The target is a sulfhydryl oxidase from Piroplasmida, or possibly one domain of it: MVWLFSYIKDAFKRCEDAACRDEHDPSLVASATGTTLPPTRSELGRAGWLYLHSLAANFPDNPTELDSLRVKAWCYSFAELYPCHICKDGLVEIYKRIPPVTDNRRQFLLWTHDLHNAVNRDLSYPVFNATYEDLLRKYGPGGNV

The starting design is a 71-residue minibinder: SREEKIAELKEEIEYINEEIKGYSEALAKAIADDEAEDKERKQLMIEWYRIMIEFYRKYRRVTKEELAKLQ

In silico complex, binder last:
Amino acid sequence: MVWLFSYIKDAFKRCEDAACRDEHDPSLVASATGTTLPPTRSELGRAGWLYLHSLAANFPDNPTELDSLRVKAWCYSFAELYPCHICKDGLVEIYKRIPPVTDNRRQFLLWTHDLHNAVNRDLSYPVFNATYEDLLRKYGPGGNV
Amino acid sequence: SREEKIAELKEEIEYINEEIKGYSEALAKAIADDEAEDKERKQLMIEWYRIMIEFYRKYRRVTKEELAKLQ
Repeated sequence: MVWLFSYIKDAFKRCEDAACRDEHDPSLVASATGTTLPPTRSELGRAGWLYLHSLAANFPDNPTELDSLRVKAWCYSFAELYPCHICKDGLVEIYKRIPPVTDNRRQFLLWTHDLHNAVNRDLSYPVFNATYEDLLRKYGPGGNV
Repeated sequence: SREEKIAELKEEIEYINEEIKGYSEALAKAIADDEAEDKERKQLMIEWYRIMIEFYRKYRRVTKEELAKLQ
């Protein structure tokens, strides 16, 4: 009972399977509703960025200390549980240089931008330059339904 | 009732104390594990344990303040 965290950790071991791999297995069949295949590493990454940027853009401007600590803990749990071992190792190294900053919406959203560029640089992808206002416009309240 | 709320807050404080104890023990074990196969993962878990302890310490303080208002 006290060690539920160990079970949660083991439940994500299977992220080494098709969903975490950068290749499709031709024997895998999409759901009965279509021809979709399991997500690639790139598709997983794009969904992860959409979620992370949106989470930060909708974070309170003046959060409580408990809210800030909760989302900071979430950031470390997210990296530890990320369903791609190679991707997770990269996130660990970046967190050492750019640890999550969750004191308020501005700092958290800008941190997600810095994290994203750090990942892009590691992958030799172009980095992007966005202001806080640009990020809020794209991901913030009223921009999503 | 007021008496029921007081009892609930006292139980919550006891729960919070158990959580802090559990995370503190897990943190100590993680720090002491020199044989961890994945040192980077170990460091993420150490930071997570520290944040969880800080979270529950703050939660305990807030809960004690609420209890004090009713007494």

The binder lays its second helix along a largely helical site. In the middle, binder L44, E47, W48 and I51 surround target Y76, and binder R41 forms a salt bridge with target E80. At one end, binder F55 rests on target L66, L69 and R70, while binder K58 pairs with target E65. At the other, binder E40 meets target V92.

Nothing here is measured in a laboratory: structures and outcomes alike are computed predictions. All mutations are in the binder, on its second helix unless stated otherwise. Each mutant is built from, and compared with, the best design so far, called the template.

Q: Is the L44F, W48H mutant a better binder than the starting design?

A: Yes, it is predicted to bind better, and it becomes the template. F44 keeps leucine's contacts with target Y76, A79, E80 and V92 and also reaches Y95, suggesting that the ring fills this largely hydrophobic patch more fully. H48 gives up tryptophan's contacts with target F5 and A73 but hydrogen bonds to S77. The binder also shifts, bringing its E40 into a salt bridge with target K96 and its M52 onto target A73. Neither mutation can be credited alone.

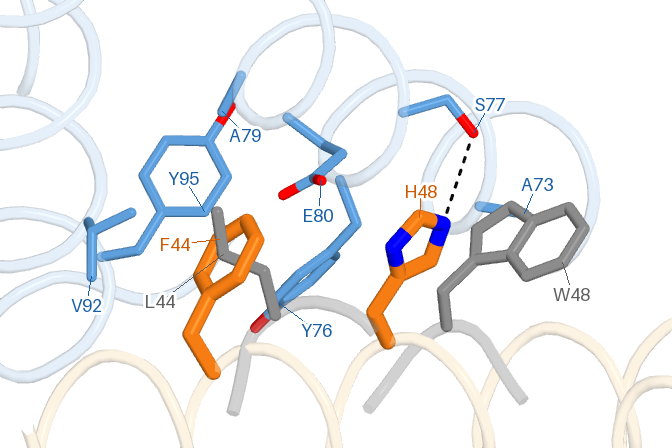
L44F and W48H near target Y76, S77, V92 and Y95, with old side chains in gray, new ones in orange and target residues in blue. Dashes in these pictures mark polar contacts in a single prediction; the description keeps to bonds found in a majority of the models.

Q: Is the effect of R41I, M45L and F55M on affinity positive, negative or null?

A: The predicted effect is about null, so the template stays. Position 41 only grazes the target as either arginine or isoleucine. L45 makes less contact with target E80 than methionine does. M55 covers target L66, L69 and R70 as phenylalanine does, so a long, flexible hydrophobic chain can apparently stand in for the ring.

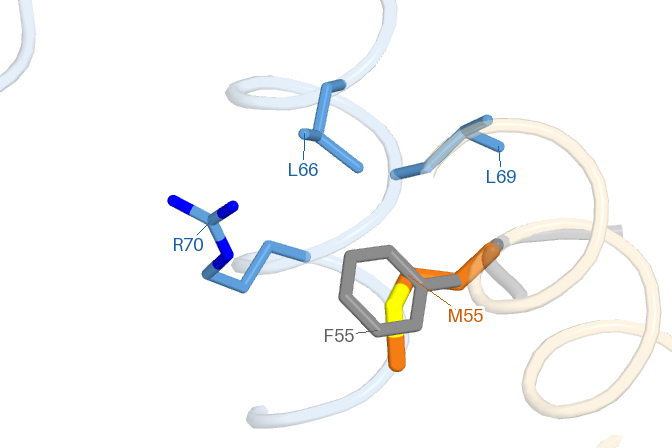
F55M beside target L66, L69 and R70.

Q: How would I51V and Y59W change the interaction with the target?

A: They are expected to strengthen it, and both are carried forward. The smaller V51 still sits against target K72, A73 and Y76, and the larger W59 still rests on target L66. Binder F55 gains contact with target A73, while binder E40 loses its salt bridge to target K96. The helix may settle more snugly, but the contacts do not clearly explain the gain.

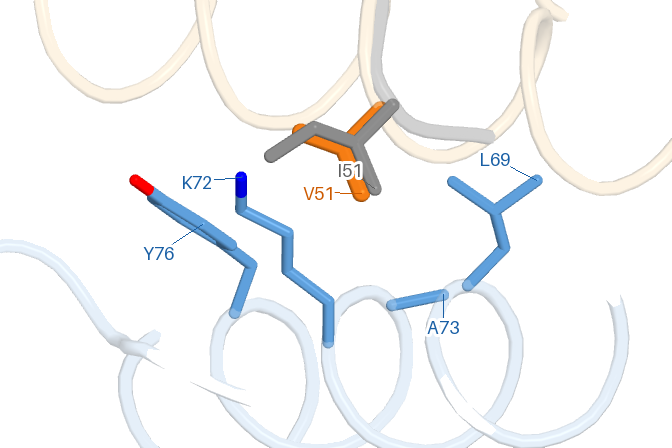
I51V among target L69, K72, A73 and Y76.

Q: What do E47F and H48F do to the strength of the complex?

A: They weaken it greatly in the prediction, and the template stays. In the template, E47 and H48 both lie against target Y76, and H48 hydrogen bonds to target S77. The mutant cannot be placed reliably, so its contacts are unknown. Adjacent phenyl rings may crowd target Y76, or position 47 may need a polar side chain.

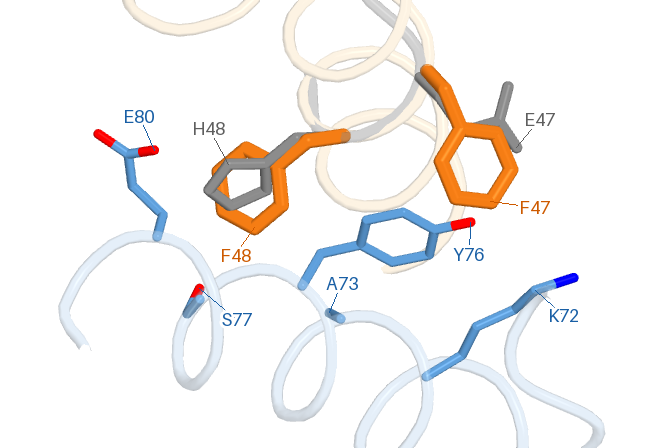
E47F and H48F, overlaid on the template's pose, near target Y76, S77 and E80.

Q: How does the E54A, F55L mutant compare with the template?

A: It is predicted to underperform and is set aside. A54 only brushes target L69, which the glutamate lies against. L55 keeps target L69 and R70 but loses L66 and A73. Leucine may be too short to span this patch, although the pair of mutations leaves the cause open.

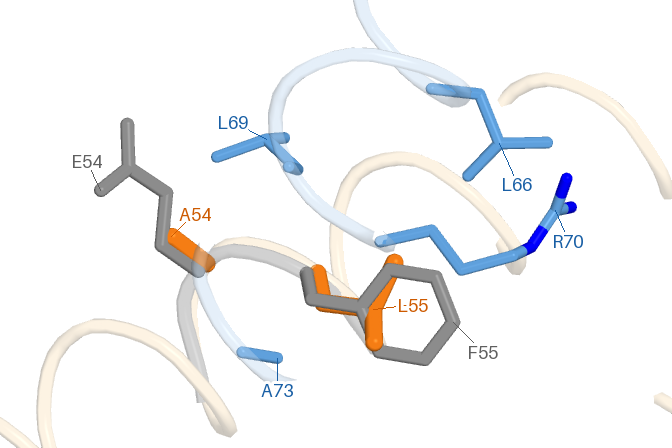
E54A and F55L beside target L66, L69, R70 and A73.

Q: Do K58V and W59Y damage binding?

A: They do not; predicted binding is stable, and the template is retained. V58 keeps lysine's contacts with target E65, L66 and L69 but cannot form its salt bridge, and binder R61 pairs with target E65 instead. Y59 meets target L66 as tryptophan does. Meanwhile, target E80 trades a salt bridge with binder R41 for a hydrogen bond with binder H48, and binder F55 leaves target A73. Gains and losses plausibly cancel.

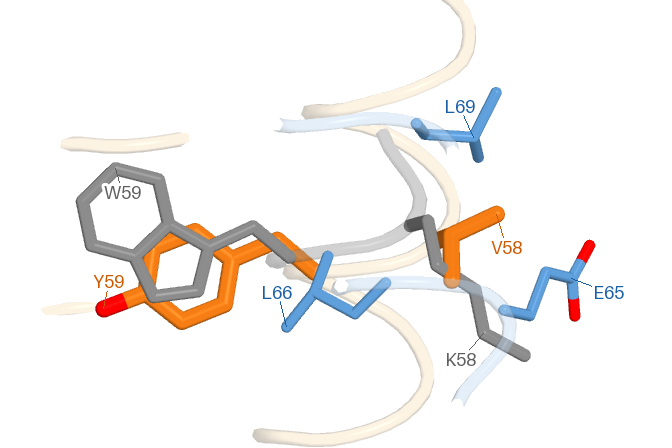
K58V and W59Y beside target E65, L66 and L69.

Q: Is the E40A, E47L mutant a better binder than the template?

A: No, it is predicted to be a far poorer binder and is discarded. Template E40 lies near the like charge of target E93, so removing it might seem helpful, yet no dependable bound arrangement emerges. As with E47F, the glutamate beside target Y76 has become a bulky hydrophobic residue. That shared feature casts suspicion on position 47, though neither mutant isolates it.

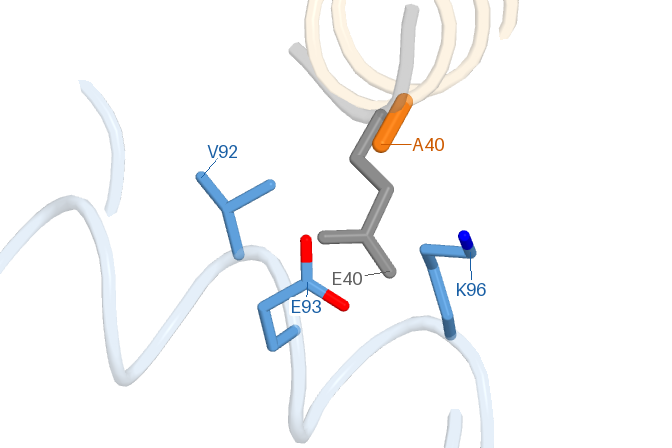
E40A near target V92, E93 and K96.

Q: Is the effect of E47A and V51A on affinity positive, negative or null?

A: The computed effect is negative, and neither mutation is kept. A47 still touches target Y76. So does A51, but it no longer reaches target K72 and A73 as valine does. Removing valine's branches probably leaves a gap at the center of the interface, and losing the glutamate may add to the cost.

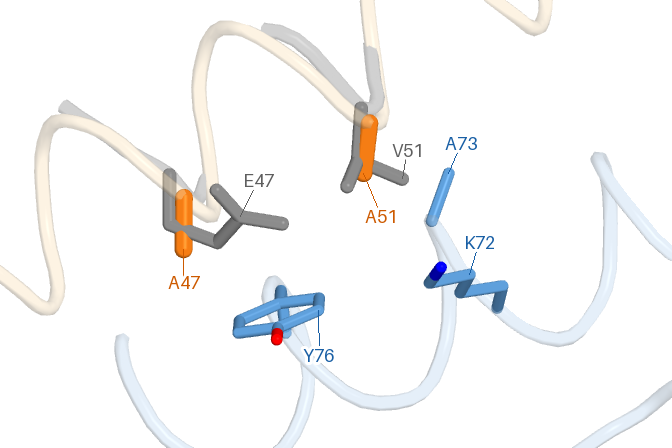
E47A and V51A beside target K72, A73 and Y76.

Q: How would F44Y and W59L change the interaction?

A: They are expected to weaken it severely, so the template stands. The prediction gives no trustworthy placement for the mutant. In the template, F44 nestles among target Y76, A79, V92 and Y95, where an added hydroxyl might be buried without a good partner. Leucine at 59 would also offer target L66 less surface than tryptophan does. Either could contribute.

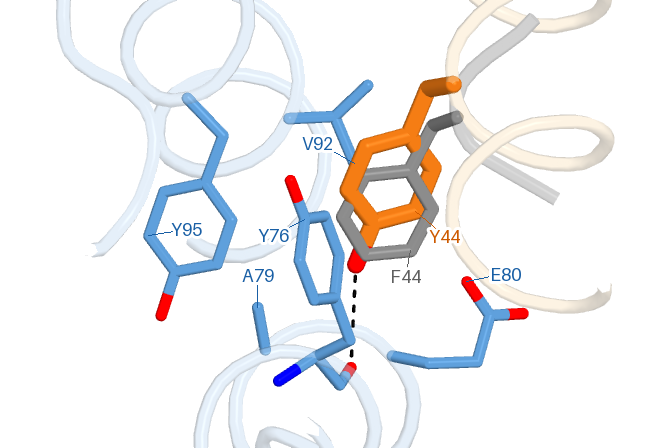
F44Y among target Y76, A79, E80, V92 and Y95.

Q: What do E54D and F55W do to the strength of the complex?

A: They sharply weaken the modelled complex and are dropped. Template E54 and F55 share target L69, with F55 also touching target L66, R70 and A73. How the mutant sits is uncertain, so only general chemistry offers a guide: tryptophan may be too wide here, and aspartate supports a helix less well than glutamate.

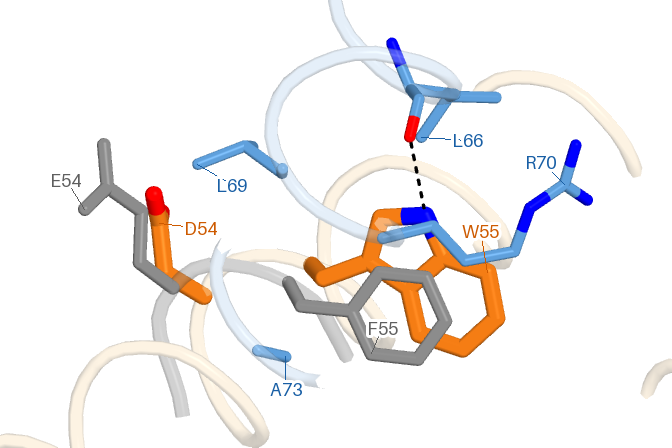
E54D and F55W beside target L66, L69, R70 and A73.

Q: How does the E54A, K58A mutant compare with the template?

A: It is predicted to outperform the template and replaces it. A54 maintains contact with target L69. A58 only skims target E65, L66 and L69 and loses lysine's salt bridge, but binder R61 takes over the pairing with target E65. The contacts alone do not explain the gain; alanine's preference for helices may help. Since E54A is tolerated here, F55L looks the likelier cause of that earlier pair's loss.

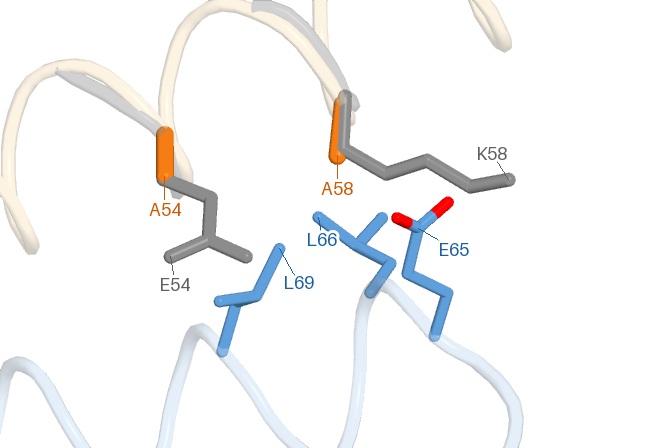
E54A and K58A near target E65, L66 and L69, with the earlier binder overlaid on the mutant's pose.

Q: Do E40S, Q43E and F55Y damage binding?

A: They do not; predicted binding improves, and all three enter the template. E40 holds a negative charge near target E93, whereas S40 hydrogen bonds to target E93 and K96. Q43 has no lasting contact, but E43 forms a salt bridge with target K96. Y55 keeps the ring's contacts with target L66, L69 and R70. Better charge matching is a plausible reason, even though binder D38, in the loop, now approaches the like charge of target E93.

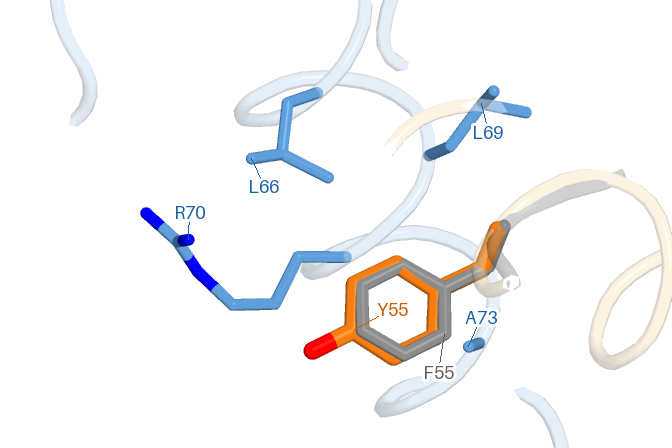
F55Y beside target L66, L69, R70 and A73.

Q: Is the H48S, M52V mutant a better binder than the template?

A: No, its predicted binding is much poorer, and it is not kept. H48 lies against target Y76, S77 and E80 and hydrogen bonds to S77 and E80, while the short S48 retains only target Y76. V52 scarcely reaches target A73, on which methionine rests. Shortening both side chains probably hollows out the middle of the interface.

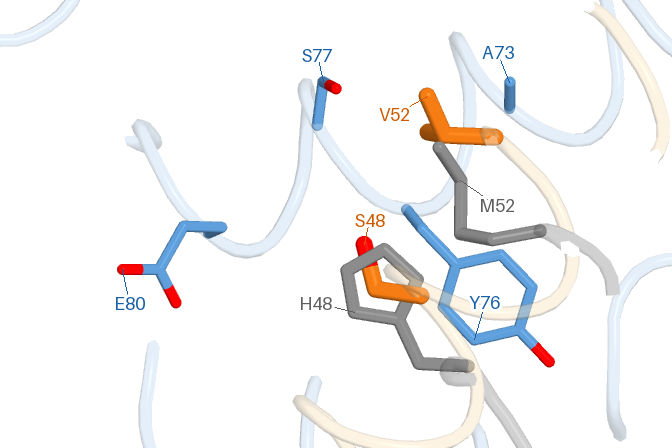
H48S and M52V near target A73, Y76, S77 and E80.

Q: Is the effect of S40E and E47Q on affinity positive, negative or null?

A: It is computed to be roughly null, leaving the template unchanged. E40 gives up serine's hydrogen bonds and again sits by the negative target E93, which suggests that S40 alone does not account for the previous gain. Q47 lies on target Y76 just as glutamate does, so length and polarity may matter more there than charge.

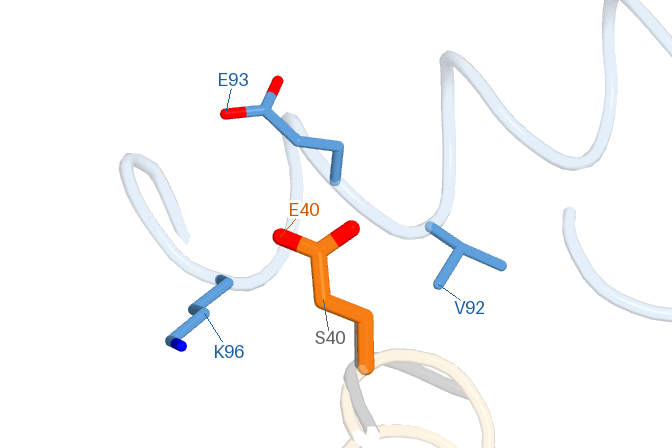
S40E near target V92, E93 and K96.

Q: How would M45H and A58Q change the interaction?

A: They are expected to leave it much the same, and neither is adopted. H45 replaces methionine's packing against target E80 with a hydrogen bond. Q58 meets target E65, L66 and L69 more fully than alanine does. Elsewhere, binder R41 gains target K88 and binder A54 loses target L69. New contacts need not improve a design, perhaps because polar groups must shed water to make them.

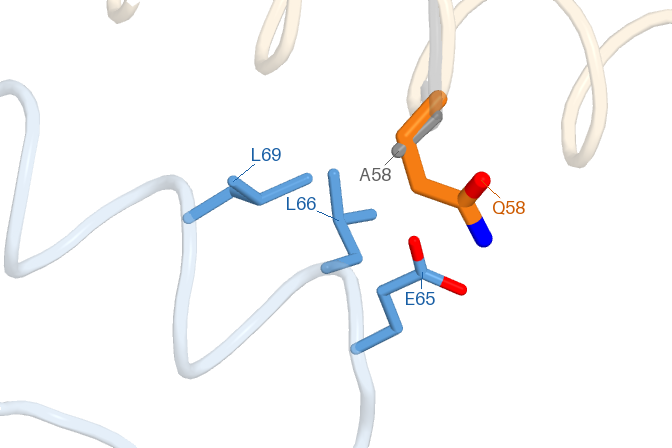
A58Q beside target E65, L66 and L69.

Q: What do F44W and A58Y do to the strength of the complex?

A: They greatly reduce its predicted strength, so the template stays. W44 retains target Y76, A79, V92 and Y95 and hydrogen bonds to target E80, while Y58 covers target E65, L66 and L69. These contacts hardly explain so large a loss. However, binder H48 no longer presses against target S77, nor binder A54 against target L69, so the larger rings may prop the helix away from the site.

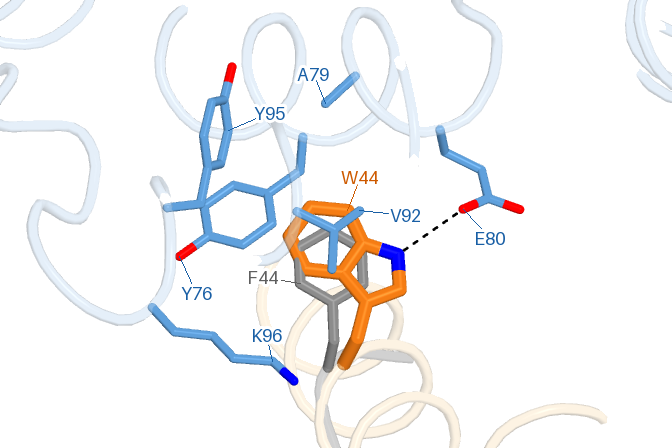
F44W among target Y76, E80, V92 and Y95, with the earlier binder overlaid on the mutant's pose.

Q: How does the Y15W, H48F mutant compare with the template?

A: It is predicted to roughly match the template, which is retained. Position 15, on the first helix, has no persistent target contact in either form. F48 covers target Y76, S77 and E80 without histidine's hydrogen bonds, so those bonds appear dispensable if the space is filled. This also points toward E47F, or the combination, as the trouble in the earlier E47F, H48F mutant.

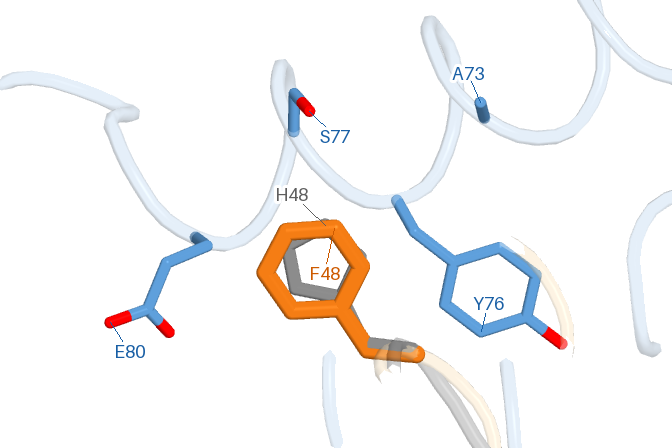
H48F near target A73, Y76, S77 and E80.

Q: Do M45W and V51G damage binding?

A: They do; predicted binding suffers badly, and both are discarded. No clear docking arrangement is found. Glycine removes the side chain that meets target K72, A73 and Y76 and tends to destabilize helices, which fits the loss seen in the mutant carrying V51A. Replacing methionine with a bulky tryptophan beside target E80 could also interfere.

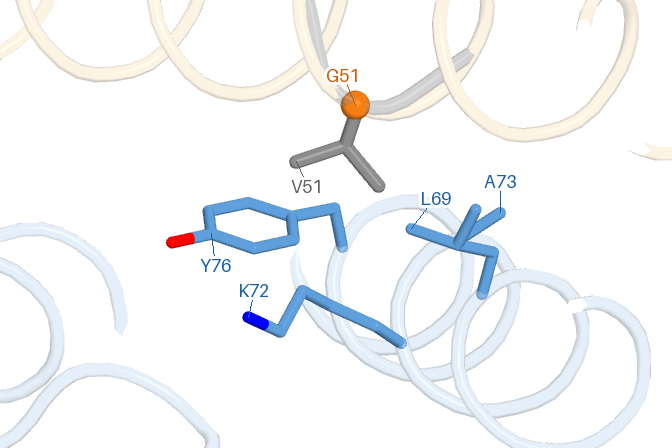
V51G, overlaid on the template's pose, among target L69, K72, A73 and Y76.

Q: Is the A26K, H48M mutant a better binder than the template?

A: Yes, it is the better binder in the prediction and becomes the template. Position 26, on the first helix, makes no consistent contact before or after. M48 lies against target Y76 and E80, giving up target S77 and histidine's hydrogen bonds. Flexible, nonpolar methionine may fit the tyrosine ring well and cost less to bury, but an indirect effect of K26 cannot be excluded.

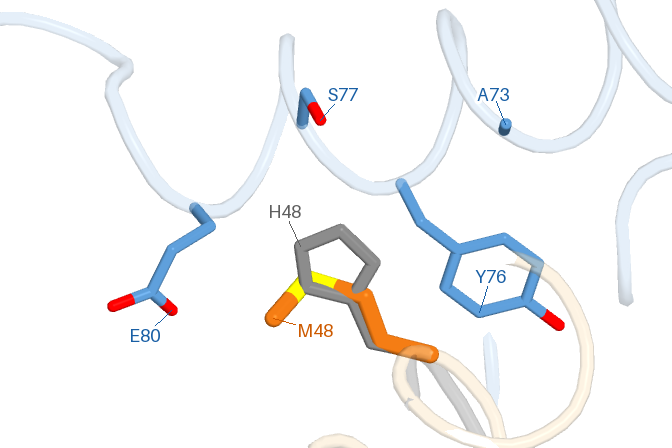
H48M near target A73, Y76, S77 and E80.

That mutant is the best design overall: SREEKIAELKEEIEYINEEIKGYSEKLAKAIADDEAEDKSRKEFMIEMYRVMIAYYRAWRRVTKEELAKLQ

It carries A26K, E40S, Q43E, L44F, W48M, I51V, E54A, F55Y, K58A and Y59W. Its interface is modelled with confidence, and it is predicted to bind far better than the starting design.

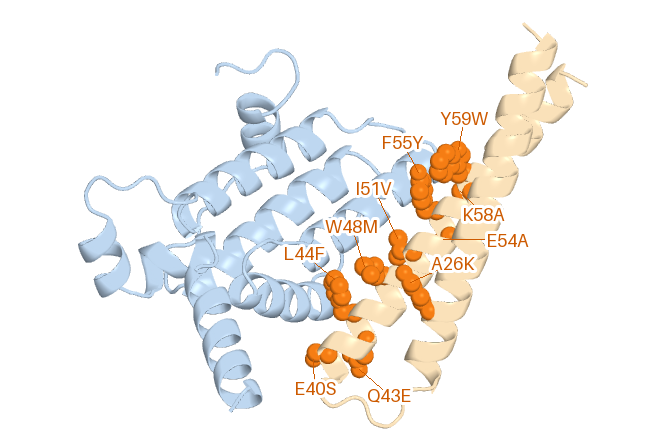
The final complex, with the target in pale blue, the binder in pale orange and side chains that differ from the start as orange spheres.

Because the mutations come in groups, the preferences of single positions are inferences. The predictions favor a helix whose closely sized, mostly hydrophobic side chains at 44, 48, 51 and 55 carry the interface. Phenylalanine suits 44, among target Y76, A79, V92 and Y95. Position 48 needs enough length to span target Y76 and E80, with methionine in the best design and histidine or phenylalanine also serviceable. Valine at 51 and methionine at 52 cover the area around target A73, and tyrosine, phenylalanine or methionine at 55 spans target L66, L69 and R70.

Around this core, the predictions favor glutamate or glutamine at 47 and complementary charges: binder R41 with target E80, binder E43 with target K96, and binder R61 with target E65. Alanine suffices at 54 and 58. The changes to avoid, each seen in a mutant with weaker predicted binding, are tyrosine or tryptophan at 44, tryptophan at 45, hydrophobic residues at 47, serine at 48, alanine or glycine at 51, valine at 52, aspartate at 54, leucine or tryptophan at 55, and tyrosine at 58. Filling the core without overfilling it appears to matter more than adding hydrogen bonds.